Engineer: The target is a periplasmic heavy metal sensor from Chitinophagaceae: MKKIFYILLFTFSLSSVSFAQEDDDPGGKLRDKMIEFIQDRLGLSKAEAQKFQPVFLDYLKDMRNTKQQFKGDKLILQQKIVDLRIRYRDQFKPIIGEKRSNAVFQHERDFVEKAIQERNDRLQNRQQEGRANKKTGLLQ

The starting binder is an antibody Fv: VH: QVQLQESGPGLVKPSQTLSLTCSFSGFSRSSSSYRLGWIRQPSGKGLEWLAYITDSGREHYNPSLKSRLTISKDTSKNQVSLKITSVTAADTAVYFCARSGILGWMYWGQGTLVTVSS VL: DIQMTQSTSSLSASVGDRVTITCRASQRQESFVAWYQQKPGKAVKLLIYNSDLLESGVPSRFSGSGSGTDYTLTISSLQQEDFATYFCQQDSSSTFTFGQGTKLEIK

Predicted starting complex, target first:
């Protein structure tokens, strides 16, 4: 019950925004995992990762605030998100270089897509297990 | 379909280097694999994380053991390896390899026992 | 590093009982507390991830809950096959750690 309810809420709250933004609902539950994934995909050194992490955390905080502030106007929200991403890309450049800075938000999007897919696959497997058990008359 | 298989020496003498290899198969989707790691369990004791290596080759070690551990990956053979130097009887344990997706450590090998004895 | 503490090393219970196993984190956790089952001679099995989500293939009598520093695993009606050791785990930093384990013994 909680698993299905939680997944439905999570999925609905994310579907109105680009894939990159869909999983930072409540409290950034996947935040540390996302940062580690992005650092890995960018090939950051330990020194680069140490400097990148606090800046990316600030980006996530500003993104959450922007979504809350402009939730009533989708066009303005999209404009503000683009502006925000450009601003943070400029802050990443001195830490990780221009090429990798341009790739940050694609890796954010890839992480979100992977997390959603893993969760959806698990939800589907549970539904199939429930139907199979019911048909065979075996345990619950 | 996802399979992990540990391979190790069974018996190692004190002060030698313990070498372990894990072979993995049945995956390749970008959505399911992120980290490969090693966990051990001494007889009658809990699980102790040792090390993991990421898709890009970034290595992470348990700080209490870091000076003795080396993890490596051979992507062409779908293998991850662990070396533990200067072993003692305290390193006697069942050694597991495991694989993490985004949401957790879902895939574990059955483990291989390593005994350190003179 | 974040330490995970399971204060109870073993529990005895009868088939049909409701069993609760607890785990405390040394720092606030947002979502990456997991629960694992280990039976003698078998691979470790993921039961619960993200504190309360049930892994595929795990019976619905298992559930997880908790937030902040206090987490629980509940088995609503204990079965013979649930005799095992249970570990909690955190995975919200660049390292991950396990609780000491709670051995569940059937009376």
């Amino acid at each position: 019950m909680k698993k299905i309810f939680y997944i439905l809420l999570f999925t609905f709250s994310l579907s109105s925004v680009s894939f990159a933004q869909e999983d930072d609902d409540p409290g950034g539950k996947l935040r540390d995992k996302m940062i580690e994934f992005i650092q890995d995909r960018l090939g950051l050194s330990k020194a680069e990762a140490q400097k990148f992490q606090p800046v990316f955390l600030d980006y996530l905080k500003d993104m959450r605030n922007t979504k809350q502030q402009f939730k009533g106007d989708k066009l303005i929200l999209q404009q503000k998100i683009v502006d925000l991403r450009i601003r943070y890309r400029d802050q990443f450049k001195p830490i990780i270089g221009e090429k990798r800075s341009n790739a940050v938000f694609q890796h954010e999007r890839d992480f979100v897509e992977k997390a959603i897919q893993e969760r959806n696959d698990r939800l589907q497997n549970r539904q199939q297990e429930g139907r199979a058990n019911k048909k065979t008359g075996l345990l619950q | 379909q996802v399979q992990l298989q540990e391979s190790g020496p069974g018996l190692v003498k004190p002060s030698q280097t313990l070498s372990l290899t894990c072979s993995f198969s049945g995956f390749s989707r970008s959505s399911s694999s992120y980290r490969l790691g090693w966990i051990r369990q001494p007889s009658g004791k809990g699980l102790e994380w040792l090390a993991y290596i990421t898709d890009s080759g970034r290595e992470h070690y348990n700080p209490s053991l870091k000076s003795r551990l080396t993890i490596s990956k051979d992507t062409s053979k779908n293998q991850v390896s662990l070396k533990i130097t200067s072993v003692t009887a305290a390193d006697t344990a069942v050694y597991f390899c495991a694989r993490s997706g985004i949401l957790g450590w879902m895939y574990w090998g059955q483990g291989t026992l390593v005994t350190v004895s003179s | 590093d974040i330490q995970m503490t399971q204060s109870t090393s073993s529990l005895s219970a009868s088939v049909g009982d409701r069993v609760t196993i607890t785990c405390r984190a040394s720092q606030r956790q947002e979502s990456f507390v997991a629960w694992y089952q280990q039976k003698p001679g078998k691979a470790v099995k993921l039961l619960i991830y993200n504190s309360d989500l049930l892994e595929s293939g795990v019976p619905s009598r298992f559930s997880g809950s908790g937030s902040g520093t206090d987490y629980t695993l509940t088995i609503s009606s204990l079965q013979q096959e649930d005799f095992a050791t249970y570990f909690c785990q955190q995975d919200s930093s660049s390292t991950f750690t396990f609780g000491q384990g709670t051995k569940l013994e059937i009376k």

Where do they meet?

Analyst: All structures and outcomes here are computed, not measured. Numbering runs sequentially along each chain, without an antibody scheme.

The site has two largely helical stretches. On one, target K33 forms a salt bridge with light D91, while target E36 and D40 accept hydrogen bonds from CDR-H2. On the other, heavy I102 and L103 in CDR-H3 lie against target E118, and CDR-L2 and its neighbours follow the helix from target R119 to E129.

Engineer: Rate heavy S30I as positive, negative or null for predicted affinity.

Analyst: Null, most likely. This CDR-H1 serine only grazes target K114, and isoleucine finds no lasting contact. The binder shifts, giving heavy R58 a salt bridge to target D40 but taking heavy L103 off target R119. The starting design remains the incumbent, the best so far, on which the next variant is built.

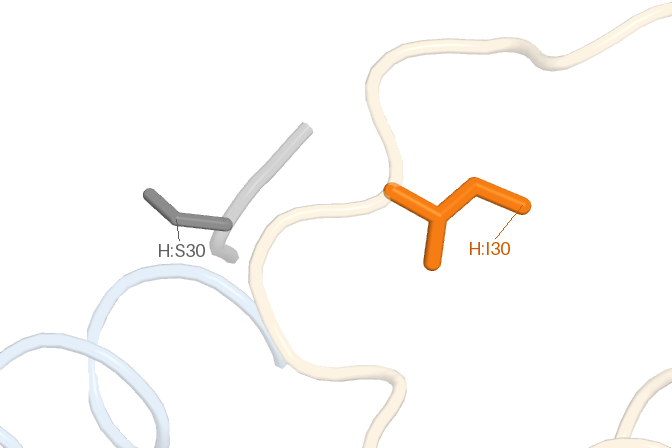
Heavy S30I, with the old binder laid onto the new pose, the old side chain gray and the new orange; target residues, otherwise blue, are too distant to be drawn. The close-ups each come from a single predicted structure, whose polar contacts are dashed; some don't hold up in repeat predictions, and the text doesn't count them.

Engineer: Tell me whether heavy S56T/L103F with light S94L improves affinity.

Analyst: Yes, predicted affinity improves, and this becomes the incumbent. Heavy T56 keeps the hydrogen bond to target D40 and adds packing against D40 and R41. Heavy F103 retains the backbone hydrogen bond to target E118, adds one to R122, and reaches target F10, L30 and A115. In CDR-L3, light L94 rests on target E36, where serine had no stable contact, though heavy Y52 loses its hydrogen bond to that glutamate. Each mutation adds nonpolar surface, which may help, but this variant cannot divide the credit.

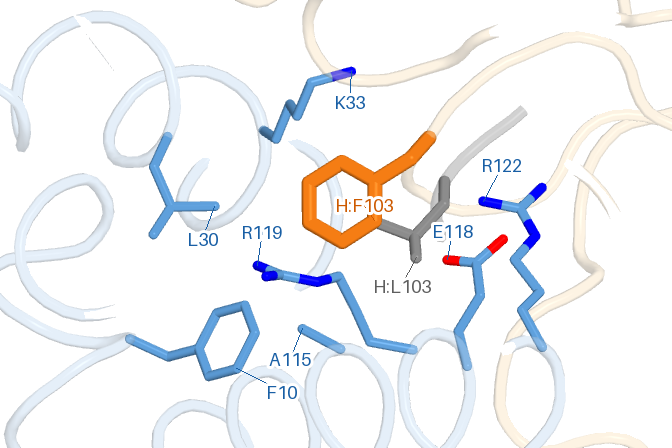
Heavy L103F among target F10, L30, A115, E118, R119 and R122.

Engineer: Is the heavy M106I variant predicted to bind more strongly?

Analyst: Yes, it appears to bind far more strongly, and the mutation is carried forward. Both side chains lie against target R122, so the direct contact explains little. Elsewhere, heavy Y52 regains its hydrogen bond to target E36 and packs against it, and heavy I102 settles onto target E118, while heavy T54 loses packing with target D40. The stiffer, branched isoleucine may hold CDR-H3 in a better-fitting shape.

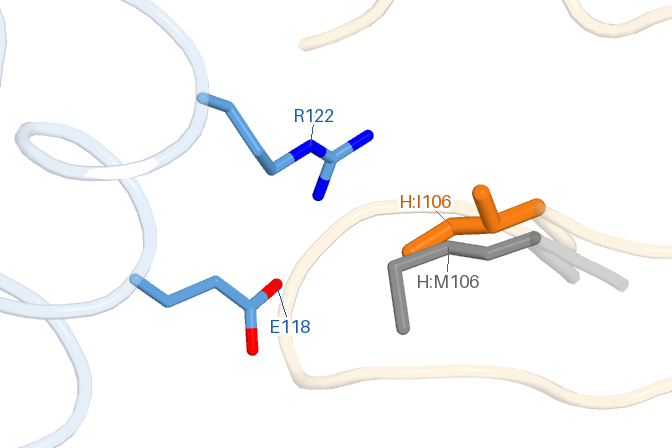
Heavy M106I beside target E118 and R122.

Engineer: Is binding diminished with heavy S33F/F103W and light E30N?

Analyst: No, predicted binding is about level, so the incumbent stays. Heavy F33 lies against target E36 and F37, where serine made only glancing contacts. Heavy W103 keeps both backbone hydrogen bonds and trades target L30 for F19, K33 and R119. Light N30 stays on target K29 but sheds both the packing and the like-charge approach to target D25. Together, these changes bring no net gain despite the larger rings.

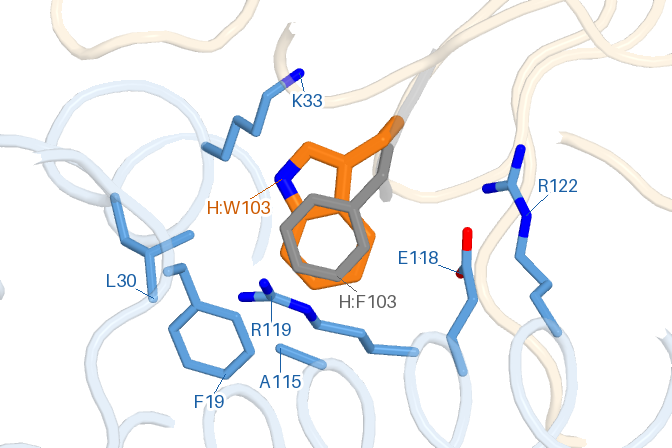
Heavy F103W with target F19, L30, K33, A115, E118, R119 and R122.

Engineer: How does light L94H rate for predicted affinity?

Analyst: Negative, most likely. The incumbent's leucine lies along target D32 and E36, whereas histidine merely brushes D32. Even acidic side chains have carbon stems, and leucine seems to fit these better than a flat, polar ring does.

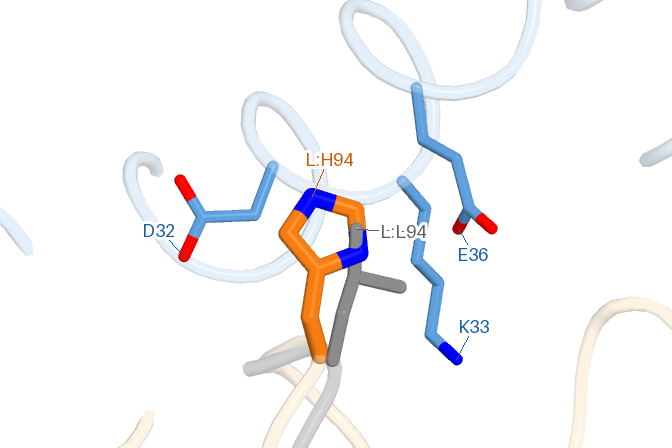
Light L94H near target D32, K33 and E36.

Engineer: Does light L94N improve affinity?

Analyst: No, predicted affinity drops. Asparagine still touches target D32 and E36 and even hydrogen-bonds to the backbone of D32. That bond may not repay the cost of stripping water from the amide. Leucine stays.

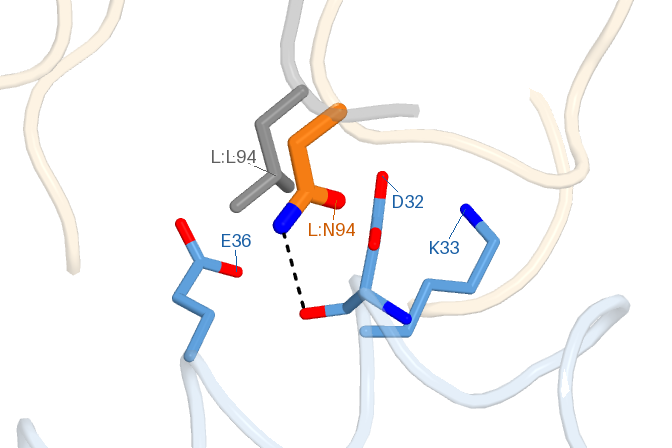
Light L94N near target D32, K33 and E36.

Engineer: Is heavy F103L expected to bind more strongly?

Analyst: No, it appears to bind far more weakly. Leucine keeps its packing and backbone hydrogen bond with target E118, but loses target L30, A115 and the bond to R122. The binder also shifts, rearranging other contacts. This reversion isolates the phenylalanine, which is retained, and suggests that its reach across both stretches of the site matters.

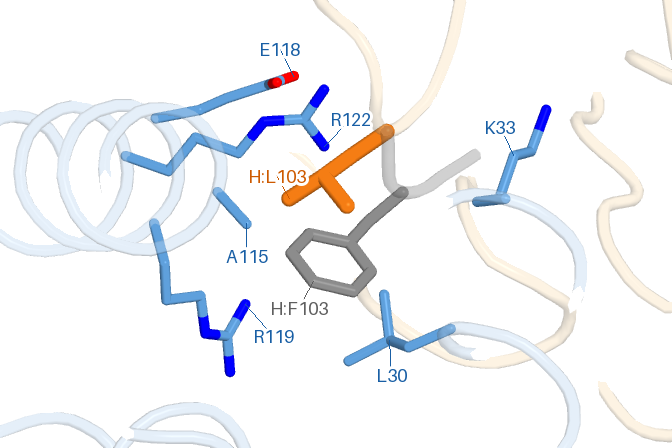
Heavy F103L with target L30, A115, E118 and R122.

Engineer: Is binding diminished with heavy Y52F and light N50S/D91Y?

Analyst: Yes, predicted binding is greatly diminished. The mutations remove the heavy Y52 hydroxyl that bonds to target E36 and the light D91 charge that pairs with target K33; light N50 only skims target R119. The variant cannot be placed reliably on the target, so its contacts are unknown. Losing the salt bridge is a plausible cause, but is not isolated.

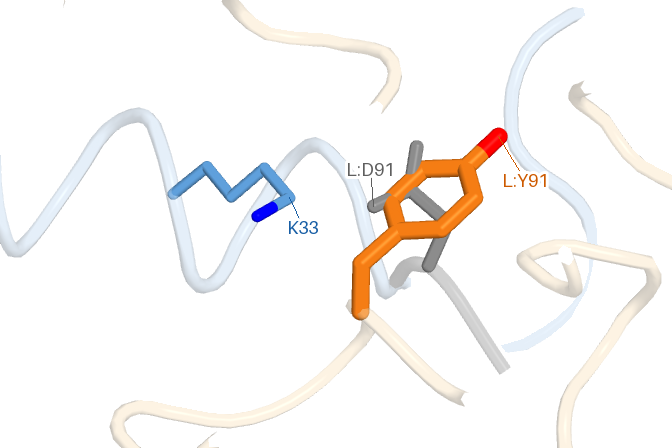
Light D91Y with target K33.

Engineer: Rate heavy R35Y with light E30N for predicted affinity.

Analyst: Null, most likely, and neither is kept. Heavy R35 pairs with target E36 but sits near the positive target K33; tyrosine hardly reaches either. Heavy Y52 also lets go of target E36, while heavy R58 gains a salt bridge to it. Light N30 again keeps target K29 and leaves D25. Lost attraction and relieved repulsion may roughly cancel.

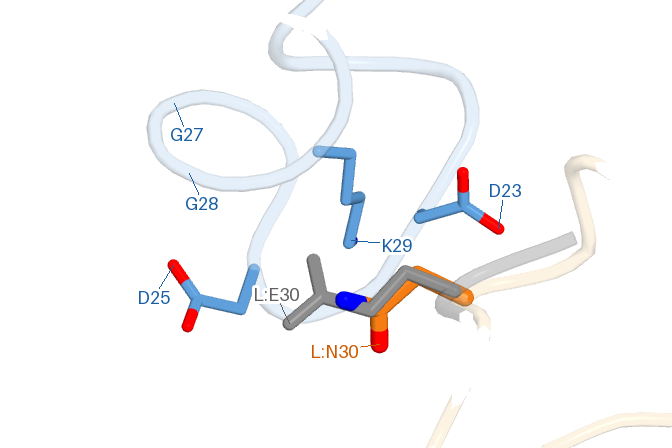
Light E30N near target D23, D25, G27, G28 and K29.

Engineer: Tell me whether heavy S33T/Y52F with light L54I improves affinity.

Analyst: No, predicted affinity is steady, and the incumbent stands. Heavy T33 remains at the fringe, like serine, and light I54 rests on target R126 as leucine does. Heavy F52 loses the hydrogen bond and most contact with target E36. That hydroxyl therefore looks dispensable, which points to the light mutations in the earlier variant containing heavy Y52F.

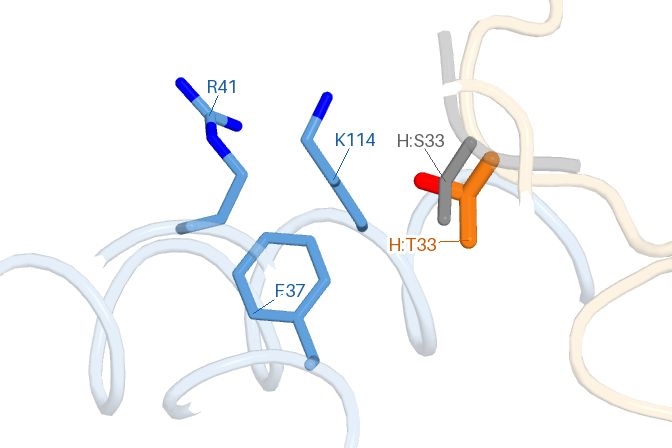
Heavy S33T with target F37, R41 and K114.

Engineer: Is heavy G101D predicted to bind more strongly?

Analyst: No, it appears to bind far more weakly. This CDR-H3 glycine sits just at the edge of target E118. Aspartate gains a salt bridge to target R122 but presses its negative charge against E118. The binder shifts, and heavy F103 loses its backbone hydrogen bonds to both residues. Repulsion and crowding probably outweigh the new pairing, so glycine stays.

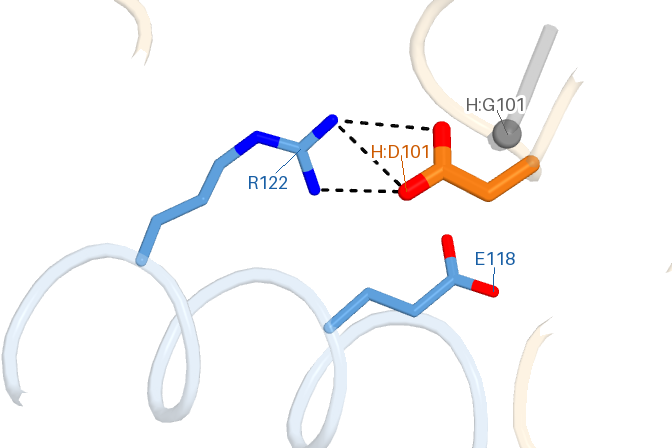
Heavy G101D beside target E118 and R122.

Engineer: Is binding diminished with heavy R58H and light D91Q?

Analyst: Yes, sharply, in the prediction. Heavy R58 forms a salt bridge with target D40 and bonds to the backbone of target L44; histidine instead bonds to the backbone of target R41 and lies against L42 and G43. Light Q91 offers target K33 a hydrogen bond in place of a salt bridge. The binder moves, and heavy Y52 leaves target E36. Both original charge pairs are gone, though their shares of the loss cannot be separated. The incumbent is unchanged.

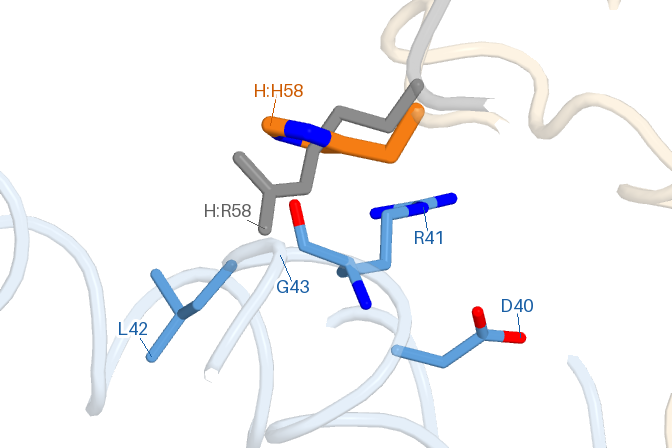
Heavy R58H with target D40, R41, L42 and G43, the old binder laid onto the new pose.

Engineer: Rate light F32L/S93K for predicted affinity.

Analyst: Positive, most likely, and it becomes the incumbent. In CDR-L1, light L32 keeps target K29 and L30 while giving up target S18. In CDR-L3, light K93 turns a faint contact with target D32 into a salt bridge, despite the nearby positive target R31. The new pair is an appealing explanation, but the smaller leucine may also contribute.

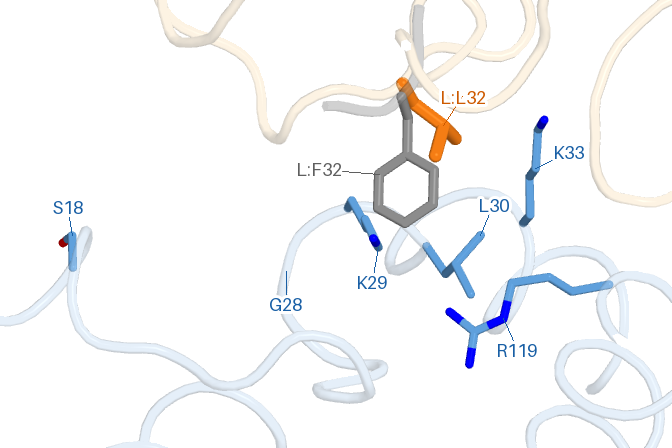
Light F32L with target S18, K29, L30 and K33.

Engineer: Does heavy T56S/G101D with light K93S improve affinity?

Analyst: No, predicted affinity drops steeply. Heavy S56 still hydrogen-bonds to target D40 but loses threonine's packing, and light S93 gives up the salt bridge to target D32. Heavy D101 again pairs with target R122 while crowding E118. Since heavy G101D alone causes a large drop, this says little about the two reversions.

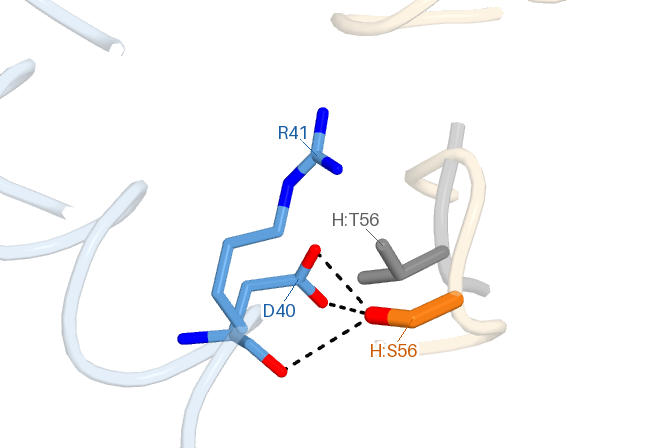
Heavy T56S beside target D40 and R41.

Engineer: Which design is best overall?

Analyst: The incumbent, carrying heavy S56T/L103F/M106I and light F32L/S93K/S94L. It is predicted to bind far better than the start, with a confidently modelled interface. Its sequence is: VH: QVQLQESGPGLVKPSQTLSLTCSFSGFSRSSSSYRLGWIRQPSGKGLEWLAYITDTGREHYNPSLKSRLTISKDTSKNQVSLKITSVTAADTAVYFCARSGIFGWIYWGQGTLVTVSS VL: DIQMTQSTSSLSASVGDRVTITCRASQRQESLVAWYQQKPGKAVKLLIYNSDLLESGVPSRFSGSGSGTDYTLTISSLQQEDFATYFCQQDSKLTFTFGQGTKLEIK

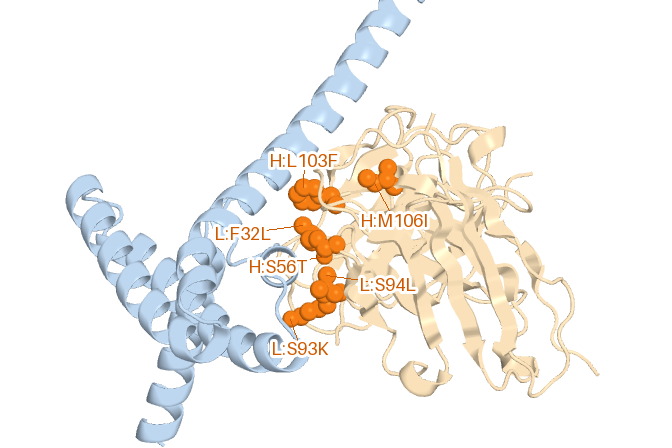
The final complex, target pale blue and binder pale orange, with side chains that differ from the start as orange spheres.

Engineer: What does this target want from a binder?

Analyst: The clearest preferences are in CDR-H3. The predictions favor an aromatic ring at heavy 103, where phenylalanine spans target L30 and A115 while its backbone bonds to target E118 and R122. They also favor isoleucine over methionine at heavy 106, and glycine over aspartate at heavy 101. At light 94, they prefer nonpolar leucine along target D32 and E36.

Around these, they appear to favor complementary charges: light D91 for target K33, heavy R58 for target D40, and light K93 for target D32. That evidence comes from combined mutations, as does the support for heavy T56 and light L32. Heavy 30, 33, 35 and 52 and light 30 and 54 seem more tolerant.

The predictions argue against shrinking heavy 103 to leucine, putting histidine or asparagine at light 94, or crowding target E118 with an acid. A new hydrogen bond or salt bridge is not enough if the side chain suits its other neighbours poorly.